# Shaping a minibinder for HU-beta, side chain by side chain

Our target was the DNA-binding protein HU-beta, from Pseudomonadota: MNKQELIDEVAERADLSKAVAGKVVQGFMDAIQKALAEGDDVRLVGFGSFIAEERAERKGRNPQTGKPLVIPSATNVKMRVGSKLKSAVNAGQPDKR

Our starting design was an 89-residue minibinder: SNPELLRAIRNLTKRADKGDDDAALVASFVANHLVWENLKRKSSRAIIEAIQLMKKSKNPDIREFAEFLLRVIRNENRKIYREVMRALQ

Let's begin with the site. The target offered a helical surface with nonpolar V10, A14, V24 and F28, bordered by charged R13, K23 and K34. Its strands and loops added L16, R43, L44, V45 and F47. The binder met this surface with its first, second and fourth helices.

All the structures and outcomes here came from a prediction model, without measurement, so real binding may differ. Each step was made on the running best and compared with it.

## 1. N32Y

We began with N32Y, which was expected to reduce affinity. The asparagine, in the binder's second helix, had hydrogen-bonded to the backbone of target G27. The tyrosine variant could not be placed reliably, perhaps because a large ring fitted poorly so near the target's main chain. We kept the starting design.

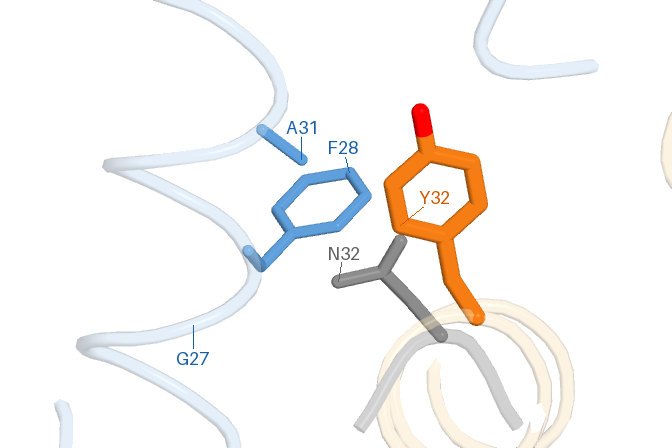
N32Y beside target G27, F28 and A31, with the old side chain gray, the new one orange and target residues blue. In every panel, a dashed line is a polar contact in that particular model; the text goes by what most predictions agree on, which may be fewer bonds.

## 2. H33A

Next door, H33A also lowered predicted affinity. Histidine had rested against target K23 and V24, and without it the binding arrangement became uncertain. Alanine's lone methyl probably could not cover that surface, so histidine stayed.

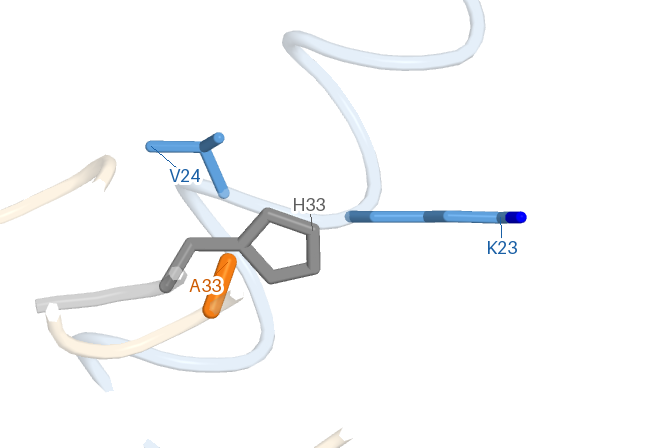
H33A near target K23 and V24.

## 3. F29D + N32Q

Together, F29D + N32Q were expected to reduce affinity sharply. Binder F29 had lain against target V10 and F28, a greasy setting for a carboxylate, while glutamine lengthened the side chain that had reached target G27. No dependable complex emerged, and either substitution could have been responsible. Neither was kept.

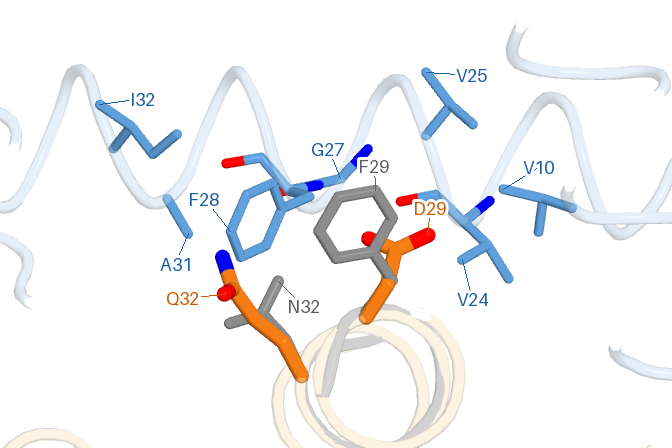
F29D + N32Q laid onto the earlier design's pose, among target residues including V10, G27 and F28.

## 4. H33N

With H33N, affinity was again expected to fall, and the binder's placement was unclear. Asparagine can mimic some of histidine's hydrogen bonding, but what mattered against target K23 and V24 may have been the ring's broad face. The running best stood.

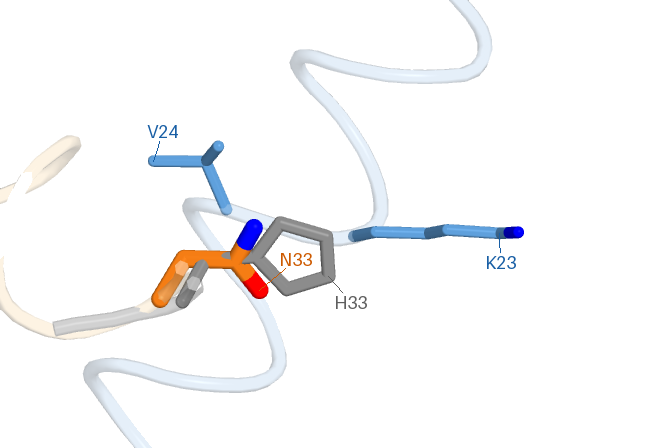
H33N alongside target K23 and V24.

## 5. A23S

The substitution A23S was expected to enhance affinity. Early in the binder's second helix, alanine had made no steady target contact, and serine only grazed target R13. Around it, though, binder L12 gained packing against that arginine and binder D20 gained a salt bridge to it. The small hydroxyl may have helped settle R13 among these partners. This became the running best.

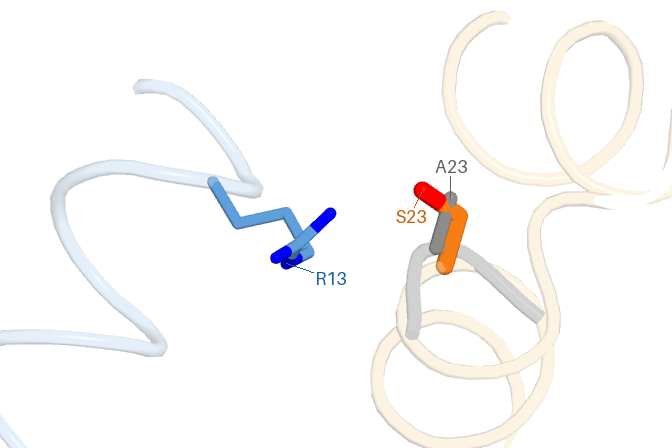
A23S beside target R13.

## 6. N32D

N32D brought a large drop in expected affinity, and we left it behind. The complex was too uncertain to interpret, but chemistry suggests a reason. Aspartate has nearly asparagine's shape, yet lacks the amide hydrogens that could be donated to the backbone of target G27.

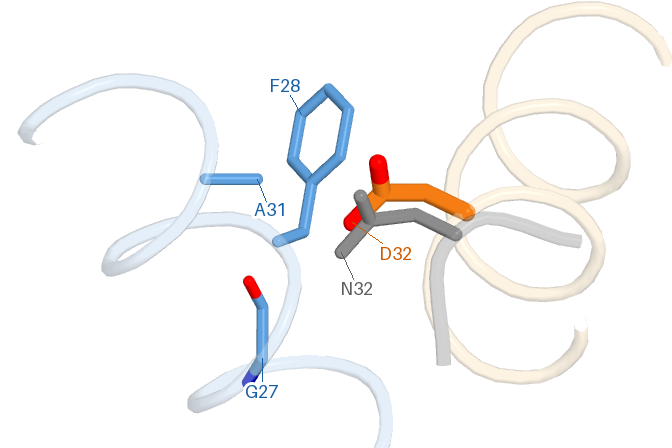
N32D with target G27, F28 and A31.

## 7. H33V

H33V was expected to reduce affinity greatly, and it gave no trustworthy arrangement. Being nonpolar was apparently insufficient beside target K23 and V24. Valine is short, branched and less comfortable in a helix, and like alanine and asparagine it lacks a ring. We retained histidine.

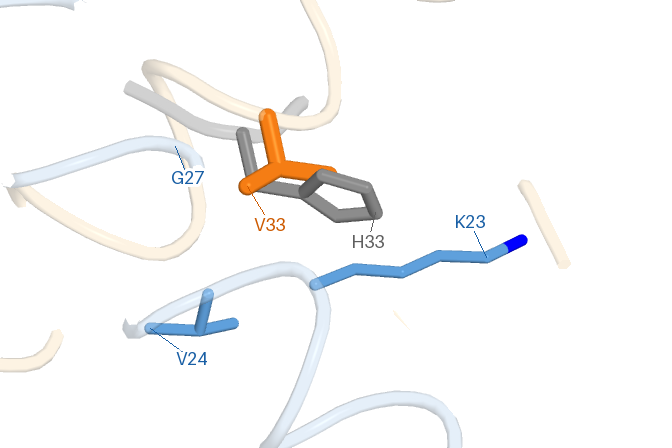
H33V near target K23, V24 and G27.

## 8. D20N + L25D

For D20N + L25D, predicted affinity fell steeply. The first substitution neutralized the binder loop residue that had paired with target R13. The second put a charge where leucine had nestled against target L44 and F47. Both were plausibly costly, but we could not separate them, and the variant's position was unresolved. Neither went forward.

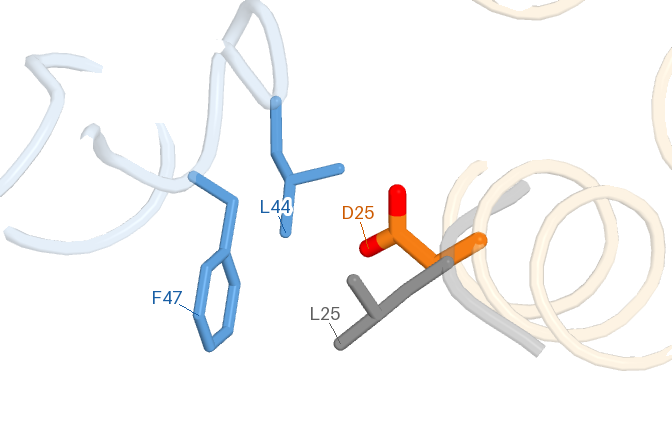
L25D beside target L44 and F47.

## 9. F29L + F65D

The pair F29L + F65D was expected to reduce affinity substantially. Leucine still met target F28 but no longer reached V10. In the binder's fourth helix, F65 had covered target F28 and L44, whereas aspartate merely brushed V45. The binder shifted, gaining a salt bridge to target K84 but losing its hydrogen bond to G27 and packing on K34 and A35. Thinning the nonpolar center probably unsettled the surroundings, though neither substitution was tested alone. Both were dropped.

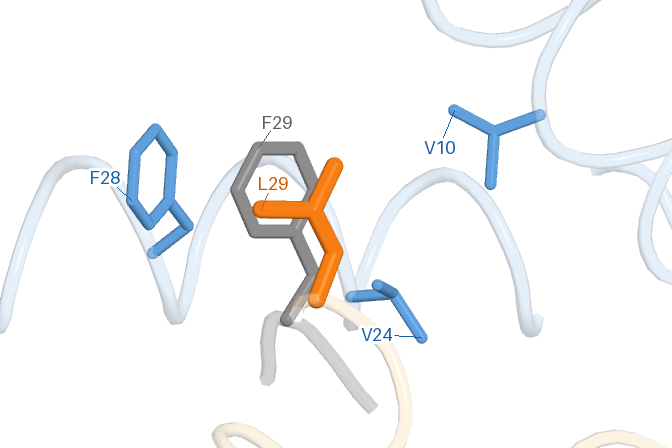
F29L with target V10, V24 and F28.

## 10. L12A

In the binder's first helix, L12A caused a large loss of expected affinity. Leucine had leaned on target R13 and A14, and alanine held neither. Binder V26 picked up target A14, while binder F65 lost target L44. This position seemed to need a longer side chain, and leucine remained.

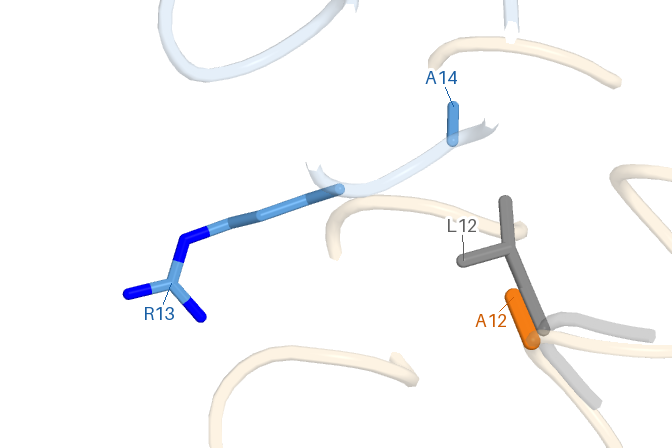
L12A near target R13 and A14.

## 11. E64N

E64N left predicted affinity essentially unchanged. Glutamate, in the binder's fourth helix, had packed against target V45, which asparagine only skimmed. That packing apparently contributed little, and the running best stayed as it was.

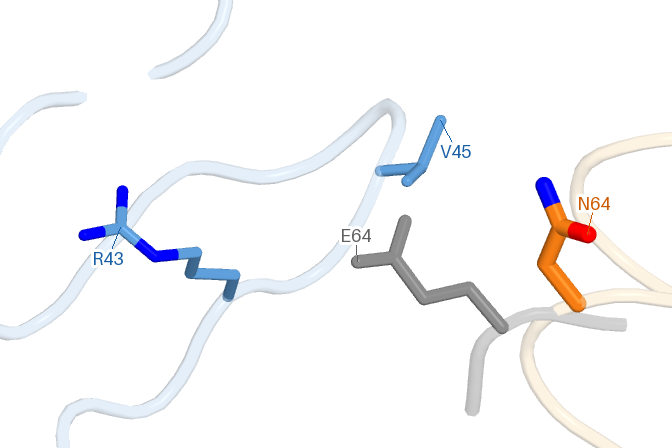
E64N beside target R43 and V45.

## 12. N77D

N77D was likewise expected to make no appreciable difference to affinity. Neither residue at this binder loop position engaged the target steadily, so the added charge presumably had little to act on. It was not adopted.

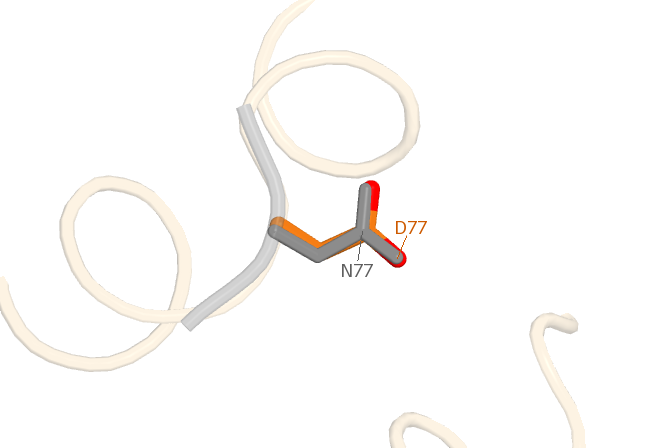
N77D, with no target residue close enough to be drawn.

## 13. N32V

N32V was expected to reduce affinity severely. Valine exchanged the hydrogen bond to target G27 for packing against target F28. Even new contacts elsewhere, from binder D61 to target K84 and binder E76 to target K34, did not compensate. Taken with the other replacements here, this suggested that a precisely placed amide mattered. Asparagine stayed.

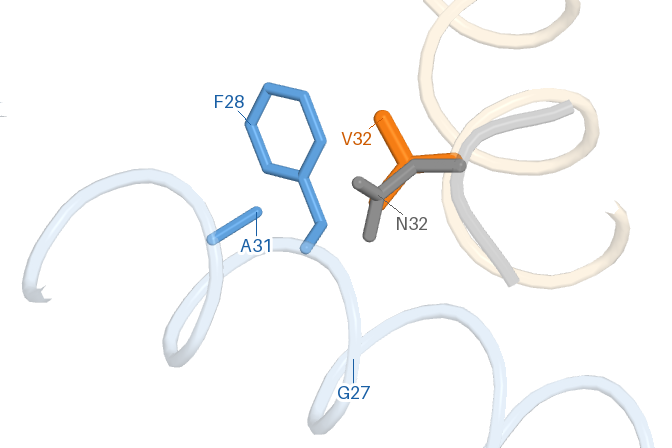
N32V among target G27, F28 and A31.

## 14. F29M

F29M was expected to enhance affinity. Methionine preserved the contacts with target V10 and F28 and also reached V25, while binder D61 gained a salt bridge to target K84. A long, flexible, nonpolar chain may have followed this surface better than a rigid ring. We carried it forward with A23S.

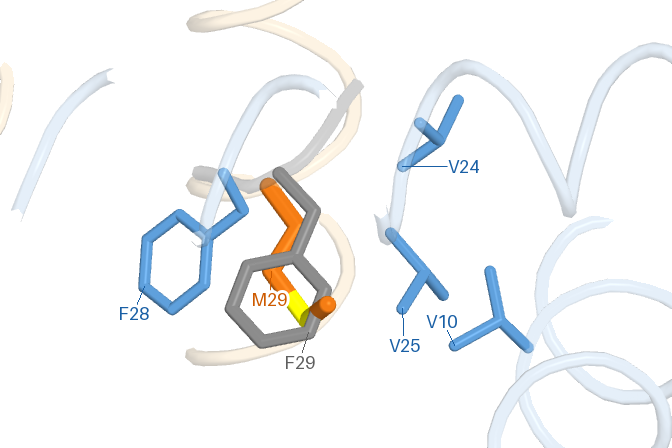
F29M with target V10, V24, V25 and F28.

## 15. D22G + D61G

With D22G + D61G, expected affinity rose. Binder D22 had formed a salt bridge with target R13, and binder D61 had paired with target K84 and rested on V45. The glycines made only glancing contact with R13 and V45, respectively, and binder E64 lost packing against target R43.

So what could offset that? Binder L25 gained packing on target F28 and L44, and binder P60 met target V45. Removing side chains perhaps allowed a closer nonpolar fit, although neither glycine could be credited alone. Both joined the running best.

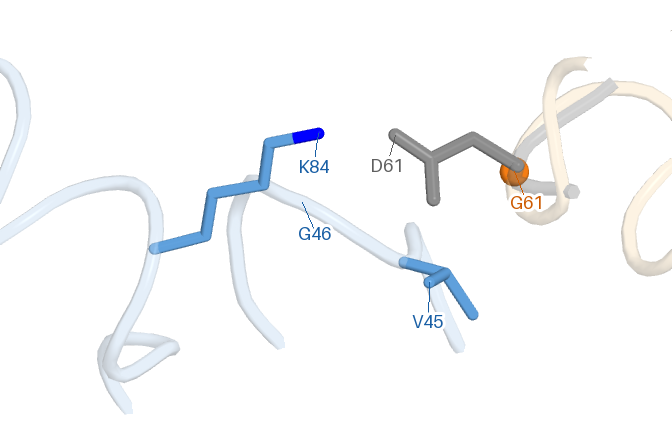
D61G near target V45, G46 and K84.

## 16. V26T

Predicted affinity held about level with V26T. In the binder's second helix, valine had touched target V10 and R13. Threonine, similar in shape but more polar, kept only R13, which was apparently enough. We stayed with valine.

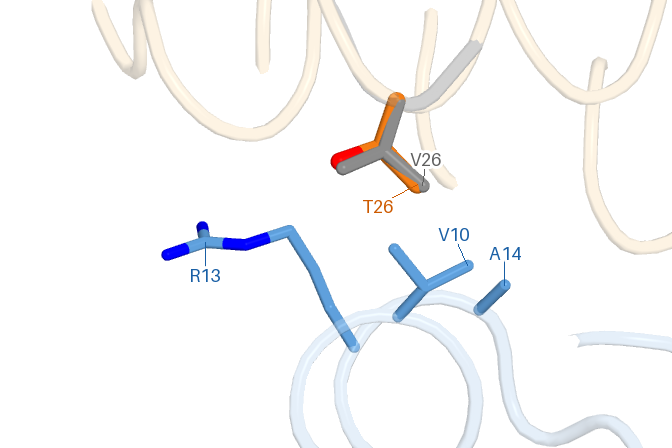
V26T beside target V10, R13 and A14.

## 17. L12K

L12K was expected to leave affinity much the same. Lysine gave up target A14 but still lay along R13 and hydrogen-bonded to its backbone, as binder R15 lost its own bond there. Packing elsewhere showed both gains and losses. Unlike alanine, lysine probably had enough hydrocarbon length to stand in for leucine. It was not carried forward.

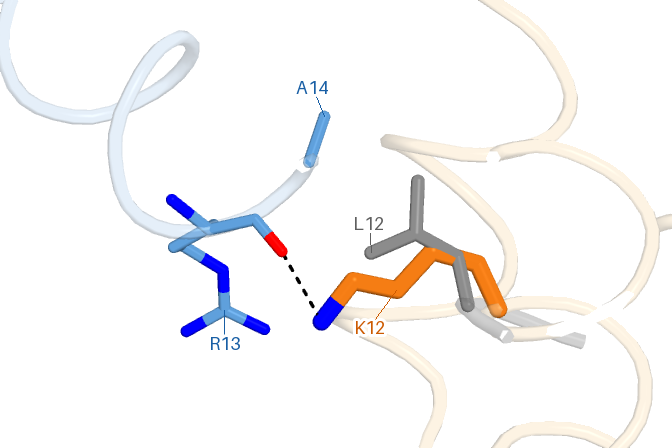
L12K with target R13 and A14.

## What this target wanted

The best design overall carried D22G + A23S + F29M + D61G, and was expected to have much higher affinity than the start: SNPELLRAIRNLTKRADKGDDGSALVASMVANHLVWENLKRKSSRAIIEAIQLMKKSKNPGIREFAEFLLRVIRNENRKIYREVMRALQ

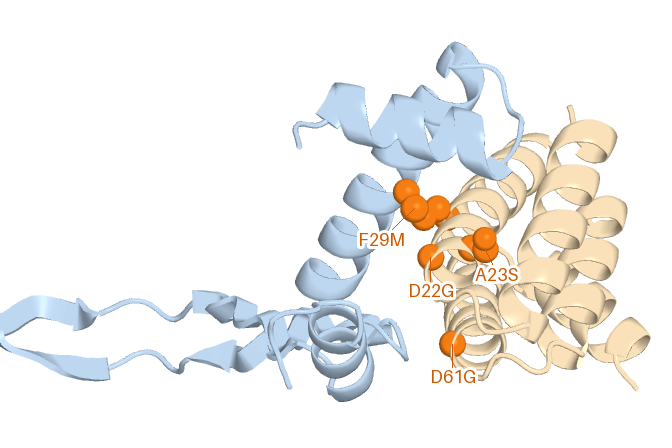
The whole final complex, with the target pale blue, the binder pale orange and side chains that differ from the start as orange spheres.

So what should we take away? In this confidently modelled interface, the binder's second helix held the center. The predictions favored leucine at 25 against target F28, L44 and F47, and methionine at 29 against target V10, V25 and F28. They preferred asparagine at 32 for the backbone of target G27, and histidine at 33 for target K23 and V24, over every alternative tried.

On the flanks, binder F65 extended the nonpolar cover over target F28 and L44. Around target R13, the predictions favored a long side chain at binder position 12, leucine or lysine, and serine at 23, which hydrogen-bonded to the arginine in the final complex. Glycines at 22 and 61 were favored as a pair despite the lost salt bridges, while positions 26, 64 and 77 tolerated the substitutions tried.

The predictions argued against shortening binder L12 to alanine or replacing N32 or H33. They also disfavored every variant with aspartate at 25, 29 or 65, though each carried a second substitution. Overall, they favored a close nonpolar fit, with a few well-placed polar partners.